Q: The target is molybdenum cofactor biosynthesis protein MoaE from Nitrososphaerota: MSSEAKLIKDEIDIDEIVKEIAAKNHESNAIVIYVGYVKRKVDGHNVNWLSCEPHEQYALKLLNNIIDEERMDEGISCIRIYHRVGRLKPGEPISYIFVSAKNRVKAFEKARKVLERVKRESMIFKMESRDDGDFLVLGDGRRLRIK

The starting design is an 83-residue minibinder: DVDELEEALEEIIEALKKLLKYPGHKDKKFYTAVEVLKYLFWQLLKKLAKMGSSKKIKKKAQKLADRLFEAFRKIQKAAEEED

Computed backbone of the complex, before any changes:
Amino acid sequence: MSSEAKLIKDEIDIDEIVKEIAAKNHESNAIVIYVGYVKRKVDGHNVNWLSCEPHEQYALKLLNNIIDEERMDEGISCIRIYHRVGRLKPGEPISYIFVSAKNRVKAFEKARKVLERVKRESMIFKMESRDDGDFLVLGDGRRLRIK
Amino acid sequence: DVDELEEALEEIIEALKKLLKYPGHKDKKFYTAVEVLKYLFWQLLKKLAKMGSSKKIKKKAQKLADRLFEAFRKIQKAAEEED
């Protein structure tokens, strides 16, 4: 109910989300927020854009599964995952993760775990255009040239 | 050609089936193969959707995607527990 995942075309209002989470989770005492953004340079080369292409059927399902499993830990009140889709410019946000928990230790630990799972398990395919070629961005951050 | 695309999909499905039998390994090559197969599978599904692929192949792809979804989740959990 308070937890959710969405594929989004536009940036979100982080302040509004924080207020909503706080209002709905009275036993929470900490919120950790991760915002990933499109790199401007990779390996000395300028990035032109990053394309995020979600699998039509499974991208959202996988994000919801991560939330369902990770929110079951004691002290976790809310997990929200918002991931942008389409072509993104350098410096634009890619993804947002909110974790609301009873203390800061749990909030940070869970946020890191959720982030790692999103990067490795998602079926949101990231293609990075650089001035030296096009690359598939792997879940561990490595780039595999495709052009 | 639809027949060639359907054959490529079957080869990817077989490669995924073999990979799913050996989960939990943290080798960089293993994870690279998983990510490349996910990407190729996605690209082929998009092409088949545009070309009106057979119901049999679409049903196989859907079934394998479900298994892949669960297998990736299990592989990642095992890897995280070792870290």

Where do they meet?

A: The binder's second helix lies against target strands bearing Phe125 and Leu136. Its third helix meets target helices, from Tyr58 to a charged patch of Glu69, Arg117 and Glu121. Every structure and effect here is predicted; none is measured.

Q: Binder Tyr39 rests on target Leu136, while Lys77 has no lasting contact. What's the verdict on Tyr39Leu with Lys77Asn?

A: Unfavorable: predicted binding is weaker. No reliable bound arrangement emerges, so contacts cannot explain why. The start remains the reference, the best design so far.

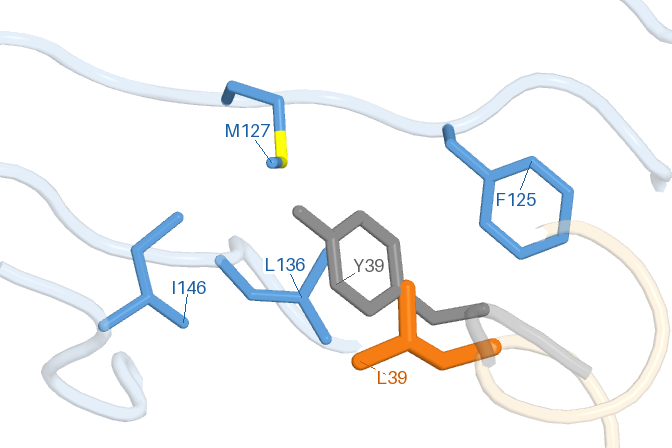
Tyr39Leu near target Phe125 and Leu136, with the old side chain gray, the new orange and target residues blue. Each close-up shows one of several predicted models, with close polar atoms joined by dashes; the text follows the consensus of the predictions, so the two can differ.

Q: Binder Glu35 touches target Leu138, near Tyr39 on Leu136. Do Glu35Asp and Tyr39Arg improve complementarity?

A: No, modelled binding worsens, and the binder's placement is uncertain. Arginine may suit this nonpolar surface poorly, though the shorter acid could also matter.

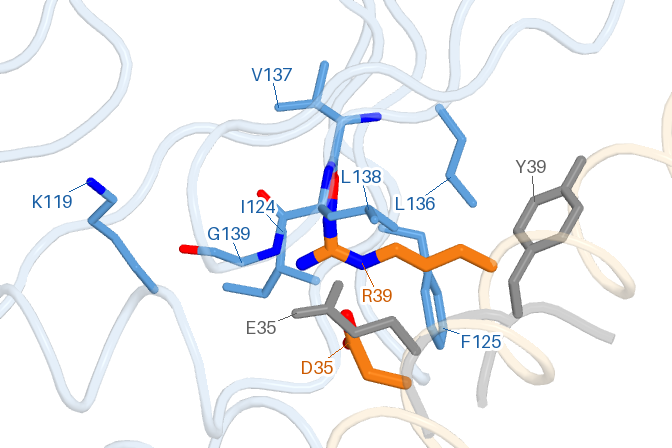
Tyr39Arg and Glu35Asp near target Phe125, Leu136 and Leu138.

Q: Binder Leu68 grazes target Met123, and Glu80 lies against target Arg117, close to Glu121. Would Leu68Met with Glu80Arg make the binder better?

A: Probably, yes; predicted binding improves, making this variant the reference. Met68 still only grazes Met123, while Arg80 forms salt bridges with target Glu69 and Glu121. Pairing with those acids plausibly outweighs repulsion from Arg117, although neither replacement is tested alone.

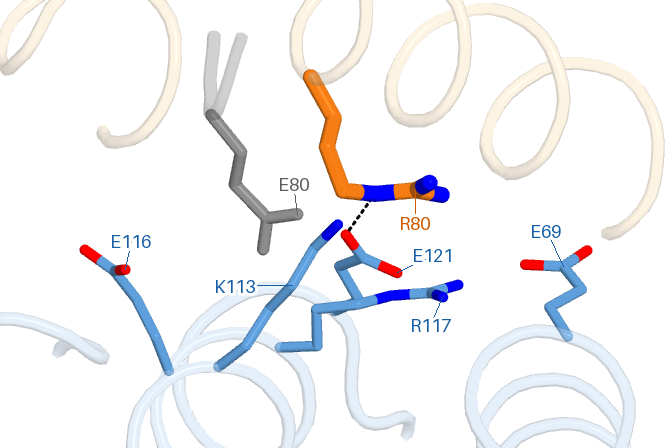
Glu80Arg near target Glu69, Arg117 and Glu121.

Q: Binder Asp66 hydrogen-bonds to target Tyr58, and Arg80 holds those bridges. How would you describe the impact of Asp66Leu with Arg80Glu?

A: Negative, the predictions suggest. Leu66 touches Tyr58 without the hydrogen bond, and Glu80 faces Glu121 with a like charge. New hydrogen bonds from binder Tyr31 to the target backbone apparently cannot compensate.

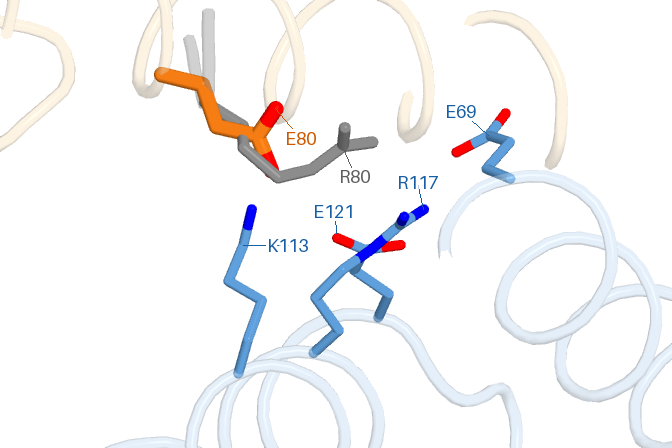
Arg80Glu near target Glu69, Arg117 and Glu121.

Q: Starting from those same contacts, is binding worse or better with Asp66Ser and Arg80Glu?

A: Worse, as modelled. Ser66 scarcely reaches target Tyr58. Glu80 pairs with target Arg117 but remains near Glu121, seemingly a poor exchange for arginine's bridges.

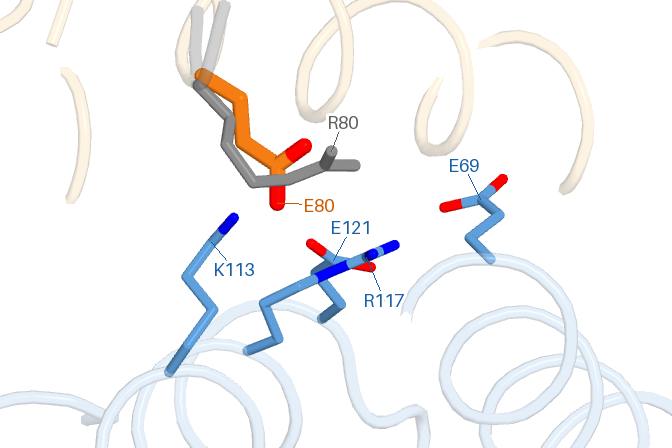
Arg80Glu beside target Glu69, Lys113, Arg117 and Glu121.

Q: Binder Tyr39 contacts target Phe125 and Leu136; Phe69 contacts target Tyr58, Lys61 and Leu62. Would you expect Tyr39Phe with Phe69Tyr to loosen the hold?

A: No, the predicted hold tightens, and both join the reference. Phe39 settles against target Met127, Leu136 and Ile146, while Tyr69 keeps the ring contacts and hydrogen-bonds to target Asn65. A hydroxyl leaves a greasy patch and another appears beside a polar partner; either could help.

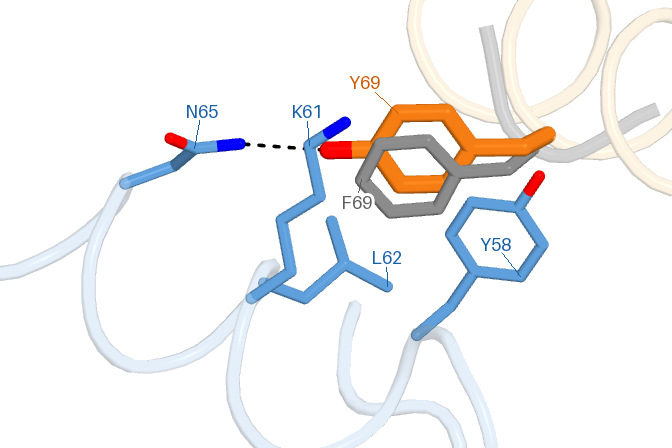
Phe69Tyr near target Tyr58, Lys61, Leu62 and Asn65.

Q: Binder Tyr31 touches target Arg120, Gly139 and Asp140, hydrogen-bonding to the Gly139 backbone. Phe72 covers target Glu121 and Met123. What's the verdict on Tyr31Ile with Phe72Glu?

A: Unfavorable: weaker computed binding. Ile31 retains only Arg120, and Glu72 just brushes Arg120 and Glu121. Trading ring packing for an acid beside another acid is a likely cost.

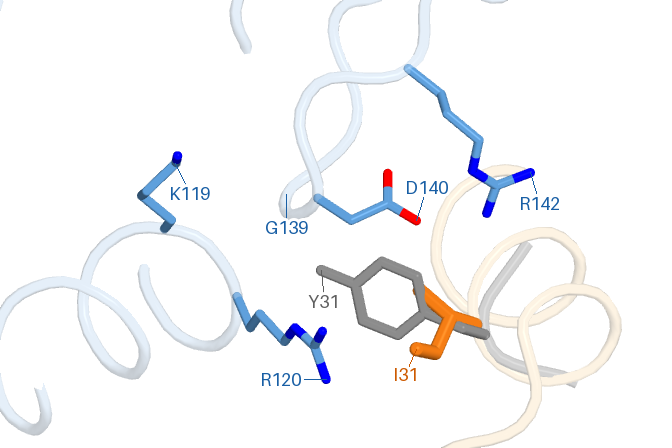
Tyr31Ile near target Arg120, Gly139 and Asp140.

Q: Binder Trp42 spans target Glu53, His55, Phe125 and Met127, and Asp66 bonds to target Tyr58. Do Trp42Leu and Asp66Trp improve the fit?

A: No, predicted binding worsens. Leu42 reaches only His55 and Phe125, and Trp66 leans on Tyr58 without hydrogen bonding. Either loss could be responsible.

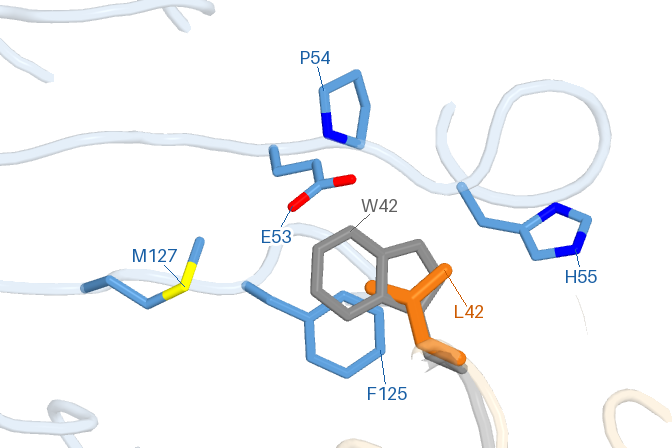
Trp42Leu near target Glu53, His55, Phe125 and Met127.

Q: Binder Lys38 hydrogen-bonds to the target's Ser122 backbone and lies along Met123 and Phe125. Ala65 skims target Gln57 and Tyr58. Would Lys38Trp with Ala65Ile make a better binder?

A: Probably not; the prediction looks worse. Trp38 keeps the packing but loses the bond, and Ile65 meets target His55 and Tyr58. The added bulk may shift how the helices sit.

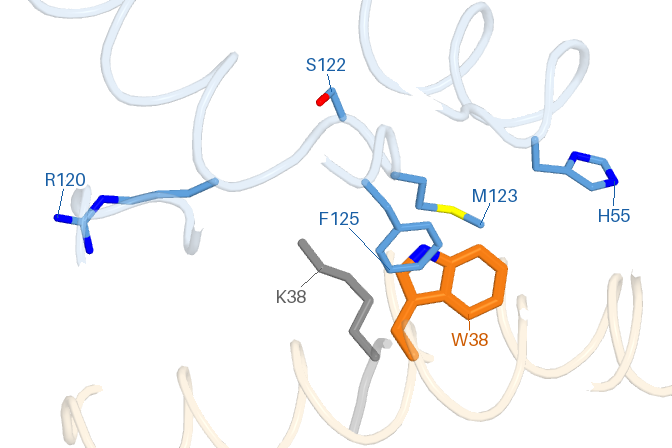
Lys38Trp near target Ser122, Met123 and Phe125.

Q: Binder Phe39 sits on target Met127, Leu136 and Ile146, with Asp66 bonded to target Tyr58. What impact do Phe39Glu and Asp66Ser have?

A: Strongly negative, by prediction. No dependable complex forms in the model. Burying a charge on that hydrophobic patch would presumably be costly, and serine may add to the damage.

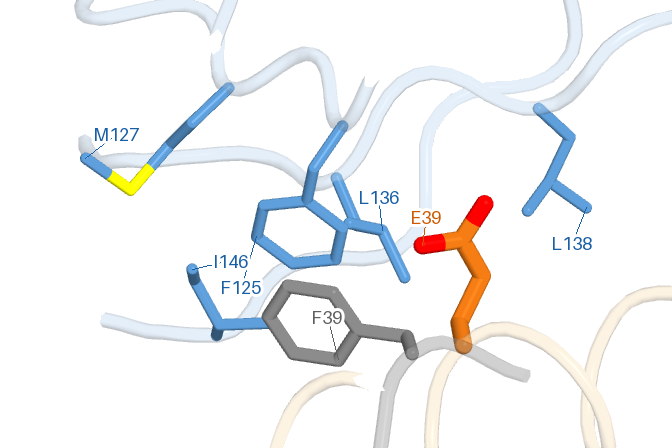
Phe39Glu near target Met127, Leu136 and Ile146.

Q: Binder Tyr22, in a loop, has no stable target contact; Tyr31 meets target Arg120, Gly139 and Asp140. Is binding worse or better with Tyr22Lys and Tyr31Leu?

A: Neither; it is computed to be about the same, so the reference stays. Lys22 finds no partner and Leu31 merely grazes Arg120, while binder Glu35 picks up a bond to the Gly139 backbone. Tyr31 seems dispensable, which points toward Phe72Glu in the earlier pair.

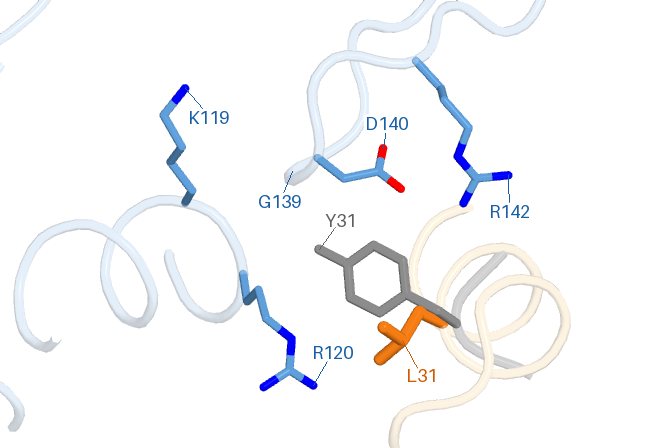
Tyr31Leu near target Arg120, Gly139 and Asp140.

Q: Binder Lys28 brushes target Arg142, and Phe72 rests on target Glu121 and Met123. Would Lys28Gln with Phe72Tyr loosen the hold?

A: No, it is expected to tighten, and this variant becomes the reference. Gln28 lies against Arg142, perhaps helped by shedding a like charge. Tyr72 keeps the packing, adds target Leu62 and hydrogen-bonds to the backbone of Arg120 and Glu121, which may anchor the ring.

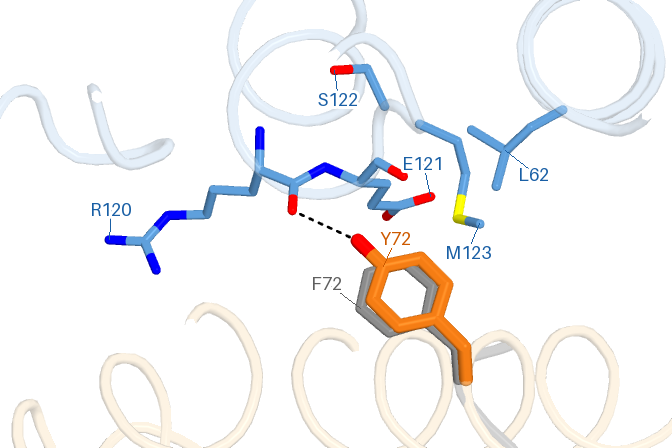
Phe72Tyr near target Leu62, Arg120, Glu121 and Met123.

Q: Binder Thr32 hydrogen-bonds to target Arg142, and Lys38 engages target Ser122, Met123 and Phe125. What's the verdict on Thr32Asp with Lys38Ala?

A: Indifferent: no real predicted change, and neither is kept. Asp32 touches target Leu138 and forms a salt bridge with Arg142, but sits near the target's Asp140. Ala38 retains only Phe125. Gains and losses may cancel.

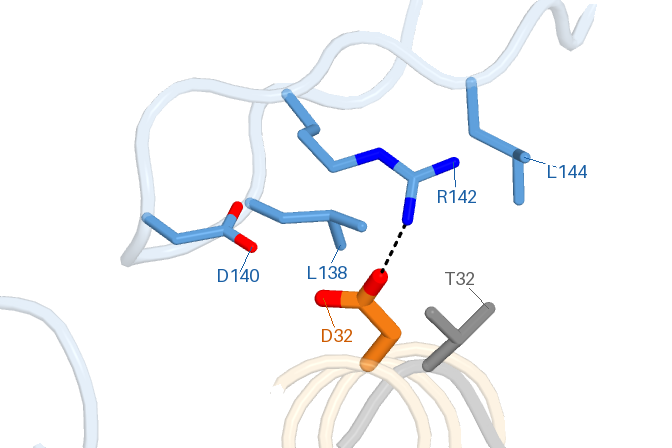
Thr32Asp near target Leu138, Asp140 and Arg142.

Q: Binder Asp66 bonds to target Tyr58, while Tyr69 contacts target Tyr58, Lys61, Leu62 and Asn65. Do Asp66Leu and Tyr69Gln improve complementarity?

A: No, modelled binding worsens sharply. Leu66 rests on Tyr58, and Gln69 keeps only Leu62. Losing hydrogen bonds at both positions along with the ring's broad face probably explains it.

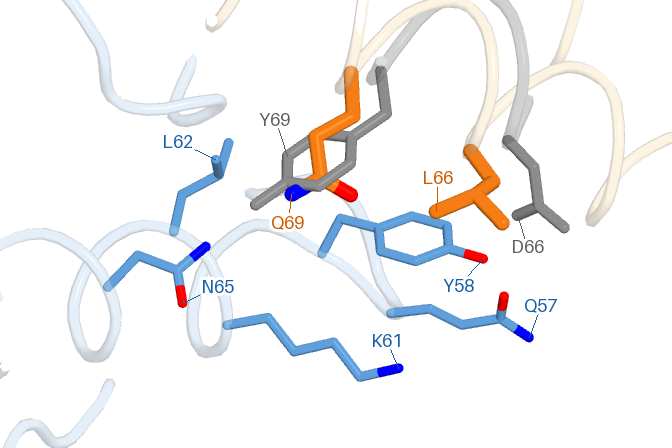
Tyr69Gln and Asp66Leu near target Tyr58, Leu62 and Asn65.

Q: Binder Trp42 covers the target surface around Phe125, and Arg80 bridges target Glu69 and Glu121. Would Trp42Leu with Arg80Glu make the binder better?

A: Probably not; it is predicted to be far worse, with no trustworthy placement to inspect. Both replacements appear in earlier losing variants, and together they may weaken both helices' grip.

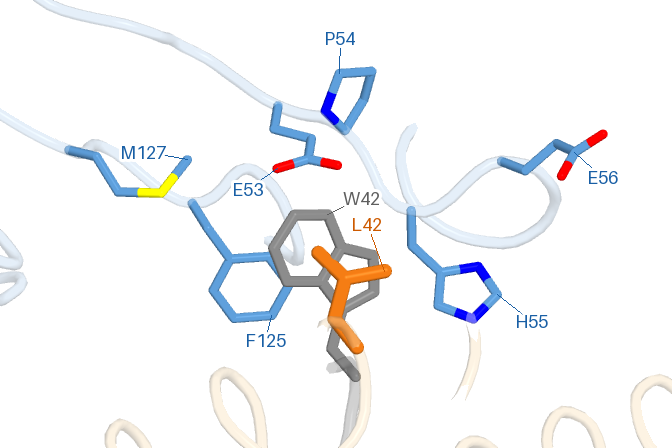
Trp42Leu near target His55, Phe125 and Met127.

Q: Binder Phe39 contacts target Met127, Leu136 and Ile146, and Lys46 pairs with target Glu53. How would you describe the impact of Phe39Leu with Lys46Leu?

A: Very negative, according to the prediction. Leu39 touches target Phe125 and Leu136 but misses Met127 and Ile146, and Leu46 has no steady partner. Shorter reach and the lost salt bridge may both contribute.

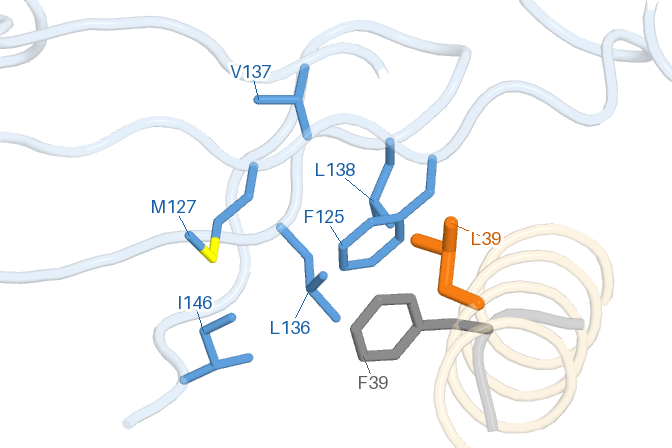
Phe39Leu near target Phe125, Met127, Leu136 and Ile146.

Q: Binder Trp42 reaches target Glu53, His55, Phe125 and Met127; Arg80 pairs with target Glu69 and Glu121. Is binding worse or better with Trp42Phe and Arg80Asp?

A: Much worse, as computed. Phe42 loses only Met127, whereas Asp80 confronts both of arginine's former partners with a like charge. Repulsion seems the likelier cause, though it is not isolated.

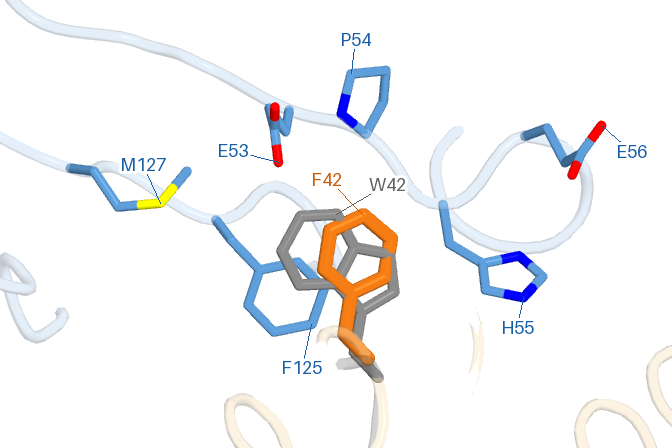
Trp42Phe near target Glu53, His55, Phe125 and Met127.

Q: With binder Trp42 on that same surface and Tyr69 on target Tyr58, Lys61, Leu62 and Asn65, would Trp42Tyr and Tyr69His loosen the hold?

A: Yes, the modelled hold loosens. Tyr42 gains a hydrogen bond to target Glu53 but misses Met127, and His69 loses Lys61 and Asn65. Smaller rings appear to cover these surfaces less well.

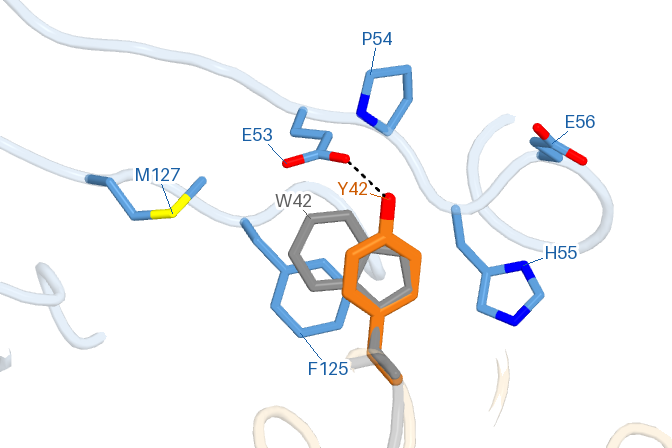
Trp42Tyr near target Glu53, His55, Phe125 and Met127.

Q: Which design comes out best?

A: The one carrying Lys28Gln, Tyr39Phe, Leu68Met, Phe69Tyr, Phe72Tyr and Glu80Arg, predicted to be far better than the start, with a confidently modelled interface: DVDELEEALEEIIEALKKLLKYPGHKDQKFYTAVEVLKFLFWQLLKKLAKMGSSKKIKKKAQKLADRMYEAYRKIQKAAREED

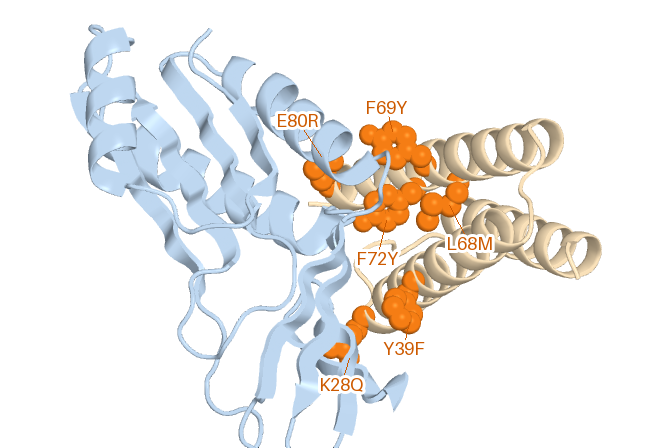
The final complex, with the target pale blue, the binder pale orange and side chains that differ from the start as orange spheres.

Q: What does this target want from a binder?

A: The replacements come in pairs, so individual roles are inferred. On the binder's second helix, the predictions favor large aromatics against the target strands, Phe39 and Trp42, with Lys46 beside target Glu53. On the third, they favor tyrosines at 69 and 72 that both pack and hydrogen-bond, Asp66 for target Tyr58, and Arg80 between target Glu69 and Glu121.

Binder positions 22, 31, 32 and 38 look more tolerant, though added bulk at 38 and 65 together fares poorly. The predictions argue against charge or leucine at 39, acids at 72 or 80, and smaller side chains at 42 or 69.